Mutating a nanobody against an integral membrane protein from Roseobacteraceae

The target is an integral membrane protein from Roseobacteraceae, or possibly one domain of it: MHRFFWLMLCLLMASGAHEAAAQNNNFAVYFKNECWRRIQTAIHVRDMSGNWVTKGWYILEPGEQAFVATTTNRIFYTYGESIAPINERINWAGTDRHYYIRGSSNTYGFRTRRMDMSNWGTWTERFTCN

The binder starts as this nanobody, numbered sequentially along its chain: QVQLQESGGGLVQPGGSLRLSCAASGFTFSNNYMYWVRQAPEKGLEWVSTISHDGGKTYYKDSVKGRFTVSRDNAKNTLYLQMNSLKPEDAAQYYCATLLQIGGDYGDYRGQGTQVTVSS

The two are predicted to dock like this:
């Protein structure tokens, strides 16, 4: 799971690779499910090429964490819902931005998120439901 | 018919230990993730711990990490929660739970729960 740094495929520098003085001027975004239900999630984020992309679904068991994106933009957008019957479904949704997820027939409402950090690094976006 | 039956709760002093058990039947236990959740009086359900179908992945709420250990015995269809260094804030009704797809629909299943009380 340790792949936030690009390595040449032919680079067989197992642990012994000299880390070039590459700057890690980015945010590594993780989703963490702190809900007691299985959830499915998506992110709308500016990728390292400067393109806004929608990525999903990331299915997370309670307590599970997954890497979802690398970005230099502190602003990104999220959608989530619990995997449950409709009358018990929990949503992590917004009304300002609407995007398709993996060829869906309808858009989903995404929440605006901001990484309030003093420096580059890892951001964990938590989905809670108590 | 799916059944989950928790046991092992009780009254302990702060710093004490309890081991919860959950007997499962009516589904293929070894194919499914299992969860522990808890509910304190006048509170919502709170996730505590998760274990993968084979026990190879375990997850814990931050406030219980290092004190609680989830495990399973697939041969006995039983889920466990070892709770050490119990604190007053751990007092709650504890449920084992799972998400199953039966007949094409997902449903959450949990037992009746077992009460954990922590008092001096």
């Amino acid at each position: 799971m340790h792949r936030f740094f690009w390595l040449m495929l032919c680079l067989l520098m197992a642990s012994g690779a000299h880390e070039a003085a590459a700057q890690n001027n980015n945010f590594a975004v993780y989703f963490k499910n702190e809900c007691w239900r299985r959830i499915q999630t998506a992110i709308h984020v500016r990728d390292m090429s400067g393109n806004w992309v929608t990525k999903g679904w990331y299915i997370l068991e309670p307590g599970e964490q997954a890497f979802v994106a690398t970005t230099t933009n502190r602003i990104f957008y999220t959608y989530g819902e619990s995997i449950a019957p409709i009358n018990e479904r929990i949503n992590w949704a917004g009304t300002d931005r609407h995007y398709y997820i993996r060829g869906s027939s309808n858009t989903y409402g995404f929440r605006t998120r901001r990484m309030d950090m003093s420096n580059w690094g890892t951001w964990t976006e938590r989905f809670t439901c108590n | 018919q799916v059944q989950l039956q928790e046991s092992g709760g009780g009254l302990v002093q702060p710093g004490g230990s309890l081991r919860l058990s959950c007997a499962a039947s009516g589904f293929t236990f070894s194919n499914n993730y299992m969860y522990w959740v808890r509910q304190a009086p006048e509170k919502g359900l709170e996730w505590v711990s998760t274990i993968s179908h084979d026990g190879g992945k375990t997850y814990y709420k931050d406030s219980v990490k290092g004190r609680f250990t989830v495990s399973r015995d697939n041969a006995k269809n039983t889920l466990y929660l070892q709770m050490n260094s119990l604190k007053p804030e751990d007092a709650a009704q504890y449920y084992c739970a799972t998400l199953l797809q039966i007949g094409g629909d997902y449903g959450d299943y949990r037992g009746q729960g077992t009460q954990v009380t922590v008092s001096s």

All structures and effects described here come from computation, not from experiment.

What happens when Y33L replaces the binder's Tyr33, a CDR1 residue resting against target Glu61? The variant is predicted to bind worse, and the starting design remains the running best. No reliable pose emerges to explain why, though a branched leucine may be a poor substitute for a flat ring with a polar tip.

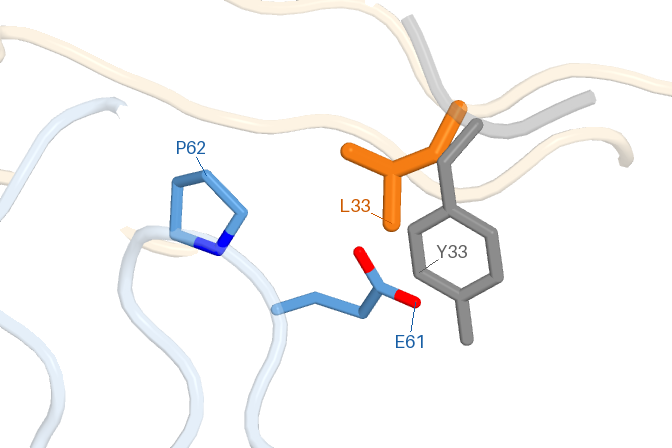
Y33L near target Glu61 and Pro62, with the old side chain in gray, the new one in orange and target residues in blue. Each close-up shows one of several predicted models, with close polar atoms joined by dashes; the discussion ignores those that don't recur across predictions.

How does Y33R fare, putting a positive charge where the same tyrosine meets target Glu61? It is predicted to destabilize the complex and is dropped. Arginine could in principle pair with glutamate, but the modelled arrangement is too uncertain to show any such salt bridge.

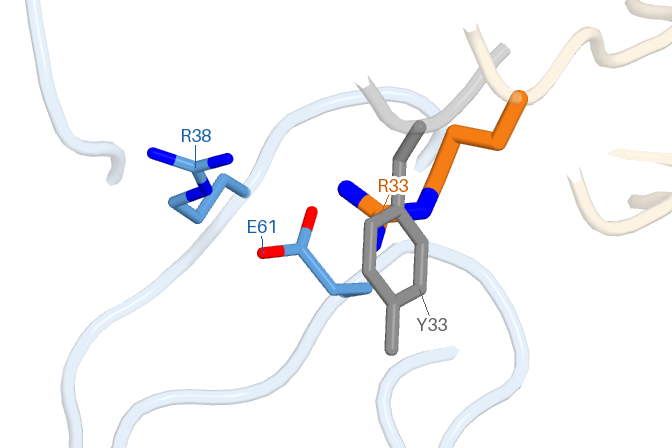
Y33R beside target Arg38 and Glu61.

In CDR2, the binder's Tyr59 lies against target Gly63 and Glu64, so what does shrinking it with Y59S do? This variant is predicted to bind far worse, and tyrosine stays. The nanobody cannot be placed with confidence, which may mean that the starting interface depends on a ring here.

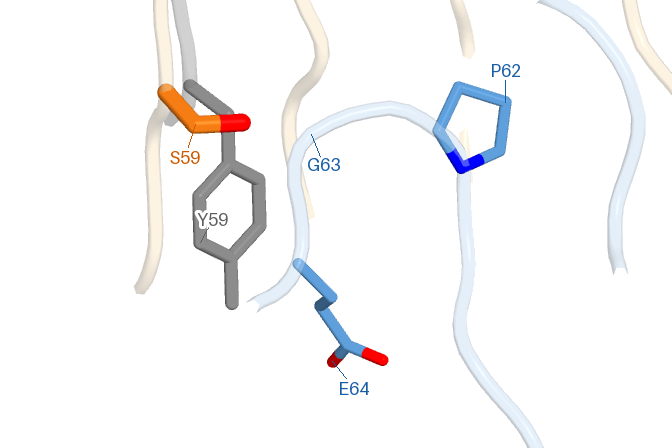
Y59S with target Pro62, Gly63 and Glu64.

What does L99I do at the CDR3 leucine that touches target Arg38? The mutation is predicted to destabilize the complex, so leucine is retained. Isoleucine branches closer to the backbone, but the structure is too doubtful to say whether that is the cause.

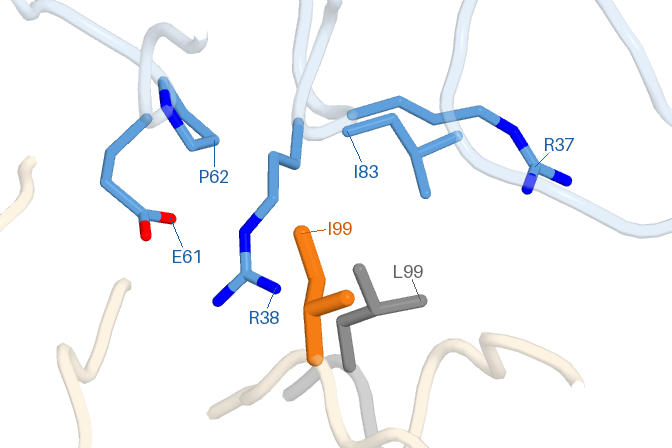
L99I near target Arg37, Arg38 and Glu61.

What if Y59W offers target Gly63 and Glu64 a larger ring than that of binder Tyr59? The variant is predicted to bind worse and is not kept. Without a trustworthy structure the cause is open, but added aromatic surface does not seem to be enough.

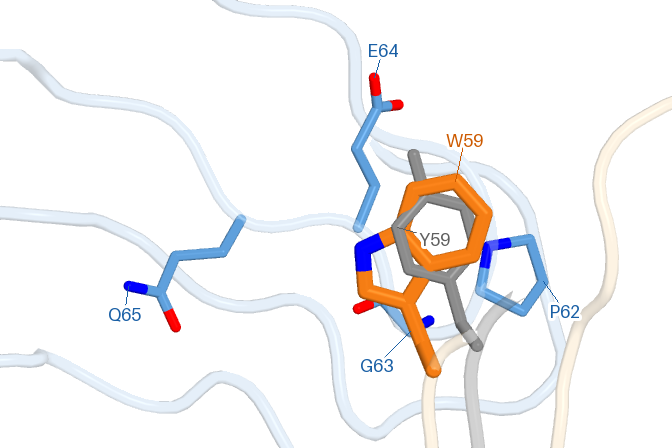
Y59W alongside target Pro62, Gly63, Glu64 and Gln65.

What follows from Y106F, which removes the hydroxyl from the CDR3 tyrosine touching target Ile83? Predicted binding is about the same, so the running best stands. Phenylalanine keeps the contact with Ile83, suggesting that this hydrophobic neighbor has little use for the hydroxyl.

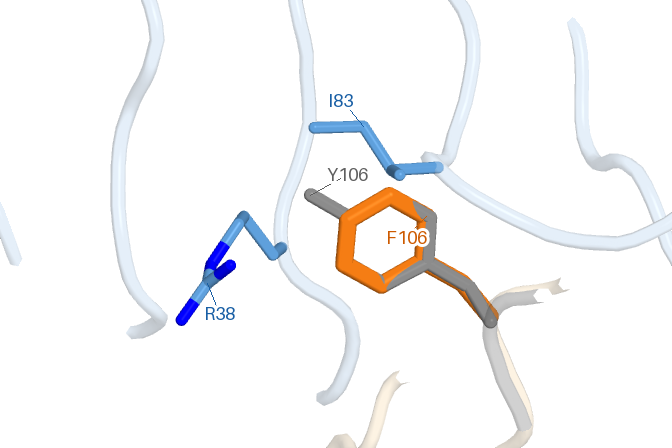
Y106F near target Arg38 and Ile83.

How does the complex respond to Y59H, a smaller, more polar ring in place of the tyrosine on target Gly63 and Glu64? Its predicted stability is essentially unchanged, and the mutation is not adopted. Histidine touches both residues and hydrogen-bonds to the Gly63 backbone, while binder Tyr33 gains a hydrogen bond to target Glu64. These bonds may only offset the loss of the larger ring.

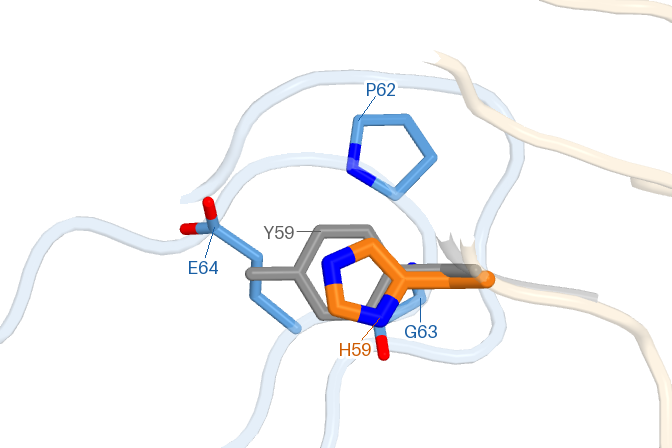
Y59H with target Pro62, Gly63 and Glu64.

The binder's Tyr35, in CDR1, hydrogen-bonds to target Glu61 and leans on Pro62, so what does Y35V do? The variant is predicted to bind better and becomes the running best. Valine gives up the hydrogen bond but still touches Pro62. Binder Tyr33 now reaches that proline too, and framework Trp47 gains contact with target Glu34 and Cys35, while binder Leu99 and Tyr106 let go of target Arg38 and Ile83, respectively. The smaller side chain probably lets the nanobody settle into a position that suits its neighboring rings.

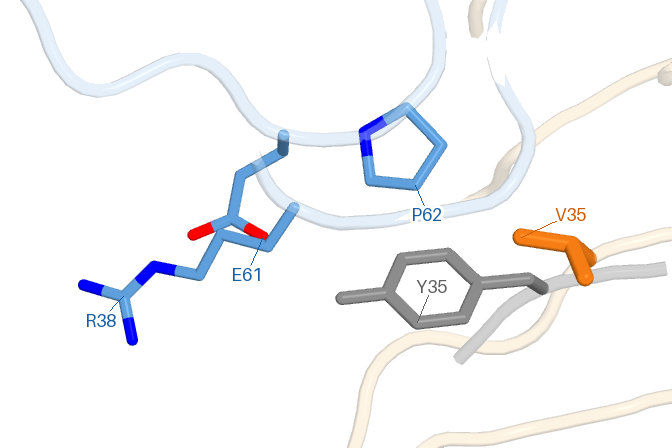
Y35V near target Arg38, Glu61 and Pro62.

With Val35 in place, what comes of D108W, which replaces a CDR3 aspartate that touches target Pro85 and forms a salt bridge with Arg37, close to the like-charged Glu88? The mutation is predicted to stabilize the complex and joins the running best. Tryptophan lies against target Trp36, Arg37 and Pro62. Binder Tyr33 gains a hydrogen bond to target Glu61 and binder Leu99 regains target Arg38, although binder Thr50 loses its packing against target Pro62. Broad nonpolar contact, perhaps helped by relief of charge repulsion, appears to outweigh the salt bridge.

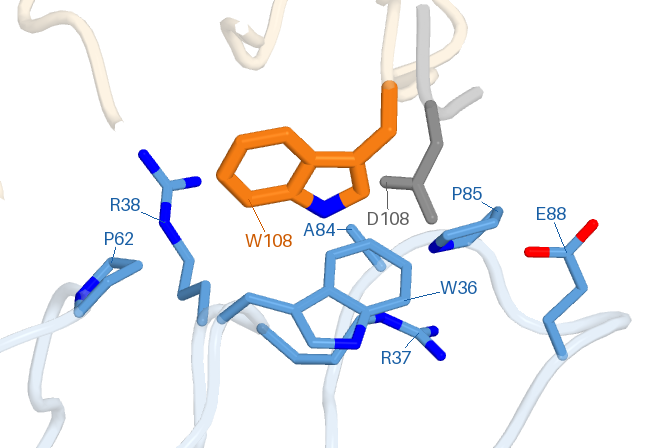
D108W among target Trp36, Arg37, Pro62, Pro85 and Glu88.

What does Y59S do in a binder carrying Val35 and Trp108, where Tyr59 still covers target Gly63 and Glu64? This time the variant is predicted to bind better, and it becomes the running best. Serine touches Gly63 and hydrogen-bonds to its backbone. Binder Val35, Val37 and Tyr106 lose their packing with target Pro62, Trp36 and Ala84, respectively. The same mutation did badly in the starting design, so context matters: with support elsewhere, the interface may now be able to trade a ring for a close backbone bond.

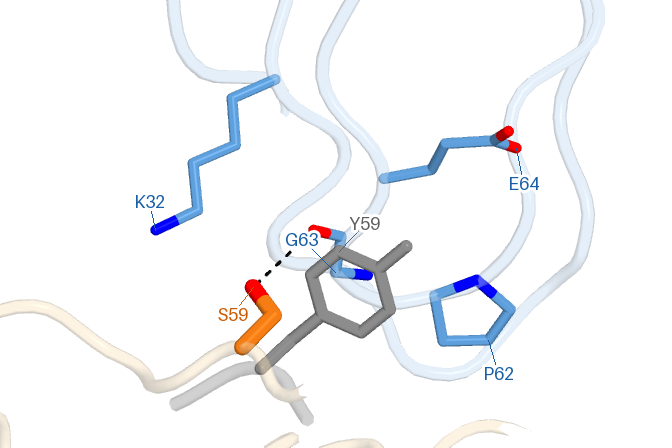
Y59S near target Lys32, Pro62, Gly63 and Glu64.

What is the effect of L99H, at a CDR3 leucine that now only grazes target Arg38, Glu61 and Ala84? It is predicted to destabilize the complex greatly, and leucine stays. Histidine rests against target Arg37, and binder Val35 regains target Pro62. These contacts do not explain so large a loss, though a rigid, polar ring may fit poorly here.

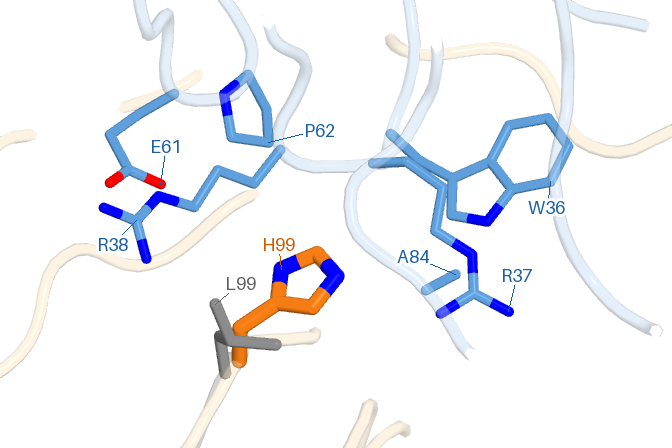
L99H among target Arg37, Arg38, Glu61 and Ala84.

Binder Tyr33 now hydrogen-bonds to target Glu61 and lies across both Glu61 and Pro62, so how does Y33S fare? The variant is predicted to bind far worse and is set aside. It yields no dependable placement, but serine is probably too short to put its hydroxyl where tyrosine's was, and it has no ring to pack.

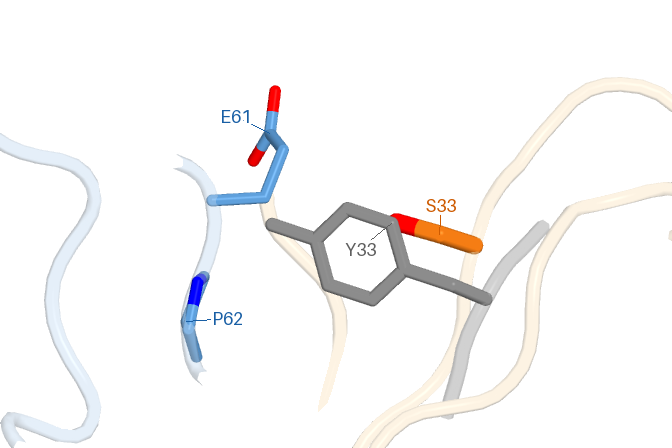
Y33S beside target Glu61 and Pro62.

What happens with W108E, given that binder Trp108 now hydrogen-bonds to the backbone of target Trp36 and touches that residue, Pro62 and Pro85? A large destabilization is predicted, so tryptophan remains. Glutamate forms a salt bridge with target Arg37 and contacts Trp36 and Pro85, while binder Val35 and Val37 recover their packing. The backbone bond and this position's contact with Pro62 are gone, however, and a charge pair again seems worth less than the large ring.

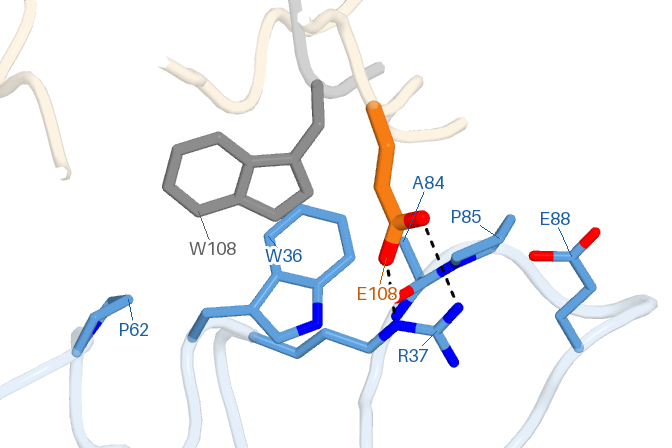
W108E with target Trp36, Arg37, Pro62 and Pro85.

How does Y106E affect the complex, when binder Tyr106 only brushes target Arg38, Ala84 and Pro85? The variant is predicted to bind worse and is not carried forward. Glutamate does form a salt bridge with Arg38, but that may not repay the cost of drawing a charged group partly out of water.

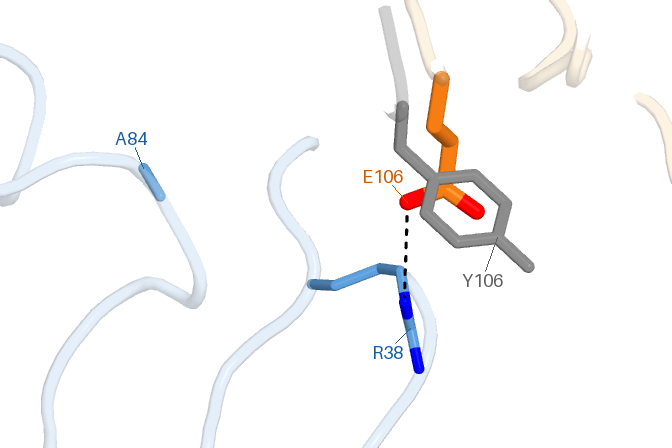
Y106E near target Arg38 and Ala84.

What if Y33K puts lysine in place of the tyrosine that bonds to target Glu61 and covers Pro62? The mutation is predicted to destabilize the complex severely, leaving the running best unchanged. As with arginine earlier, no credible arrangement is found. A flexible positive side chain apparently cannot stand in for the ring, even next to a glutamate.

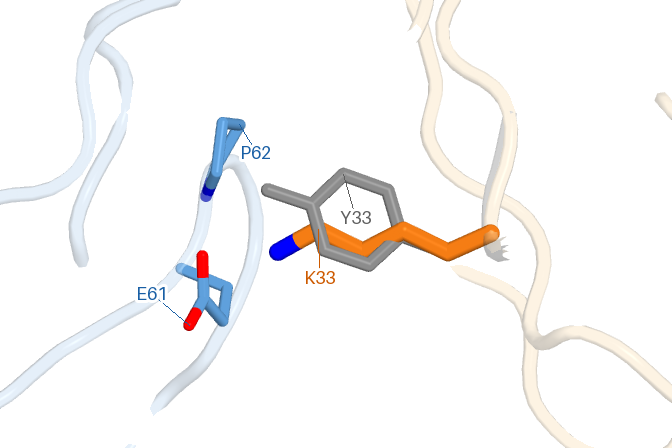
Y33K laid onto the running best's pose, beside target Glu61 and Pro62.

What comes of L99E, which places an acid where the binder's leucine lightly meets target Arg38, Glu61 and Ala84? Worse binding is predicted, and leucine is kept. Glutamate forms salt bridges with target Arg37 and Arg38, and binder Val35, Val37 and Trp108 gain packing, but binder Tyr33 loses its hydrogen bond to target Glu61. That loss and the cost of burying charge may outweigh both bridges.

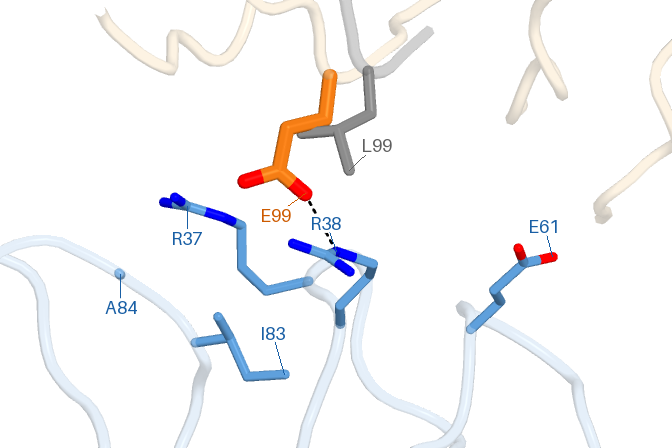
L99E among target Arg37, Arg38, Glu61 and Ala84.

How does W108V fare, swapping in a small hydrophobic residue for the tryptophan that spans target Trp36, Pro62 and Pro85? This variant is predicted to bind far worse and is dropped. Valine touches only Trp36 and makes no bond to its backbone, although binder Val35 regains target Pro62. Hydrophobicity alone seems insufficient without tryptophan's reach and hydrogen bond.

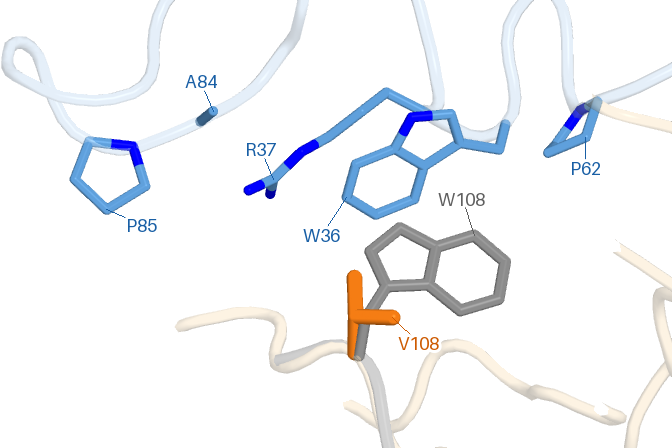
W108V with target Trp36, Pro62 and Pro85.

What does Y33N do, substituting a neutral amide for the tyrosine on target Glu61 and Pro62? It is predicted to destabilize the complex greatly, so tyrosine stays. Asparagine makes no lasting contact with the target, while binder Val35 again meets target Pro62. The amide can form hydrogen bonds but probably lacks the length and flat surface needed here.

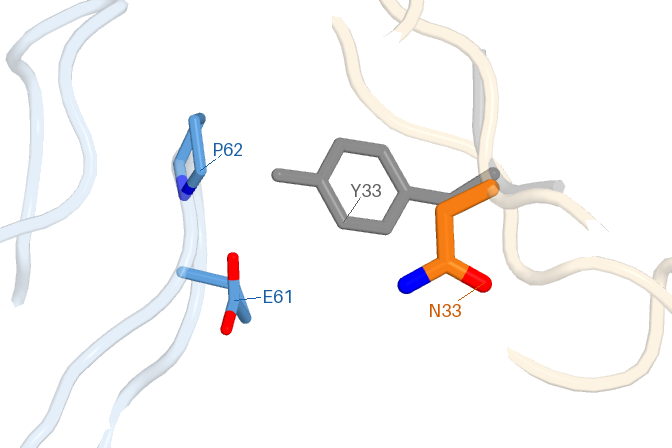
Y33N beside target Glu61 and Pro62.

The best design overall carries Y35V, Y59S and D108W, has a confidently modelled interface, and is predicted to bind far better than the start: QVQLQESGGGLVQPGGSLRLSCAASGFTFSNNYMVWVRQAPEKGLEWVSTISHDGGKTSYKDSVKGRFTVSRDNAKNTLYLQMNSLKPEDAAQYYCATLLQIGGDYGWYRGQGTQVTVSS

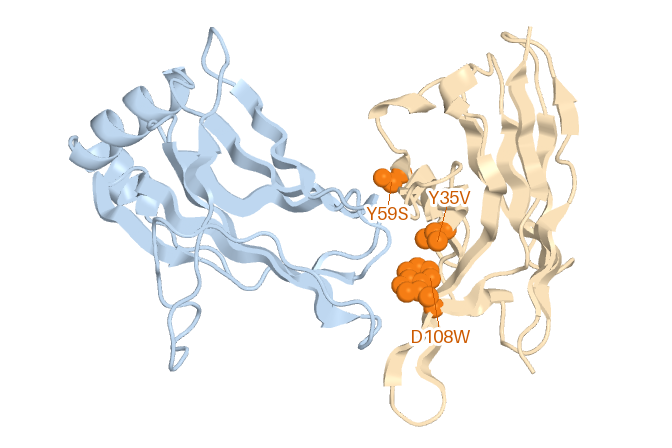
The whole final complex, with the target in pale blue, the binder in pale orange and the side chains changed by Y35V, Y59S and D108W as orange spheres.

Against this target, the predictions favor aromatic packing around target Trp36 and Pro62, supported by hydrogen bonds to the target's backbone. Binder position 108 does best with tryptophan, which spans both residues and bonds to the Trp36 backbone. Position 33 does best with tyrosine, which covers target Glu61 and Pro62 and bonds to the glutamate. The binder's Leu45, Trp47, Thr50, Tyr60 and Asp62 also contact the target in the final model, though none was mutated.

The predictions also favor a small valine at binder position 35 and, once Val35 and Trp108 are present, a serine at 59 that bonds to the backbone of target Gly63. Leucine is preferred at binder position 99 despite its light contacts, and tyrosine can stay at 106. They weigh against giving up the rings at 33 and 108, and against adding charges simply to match the target's: glutamate at 99, 106 or 108 forms salt bridges, yet is predicted to bind worse each time.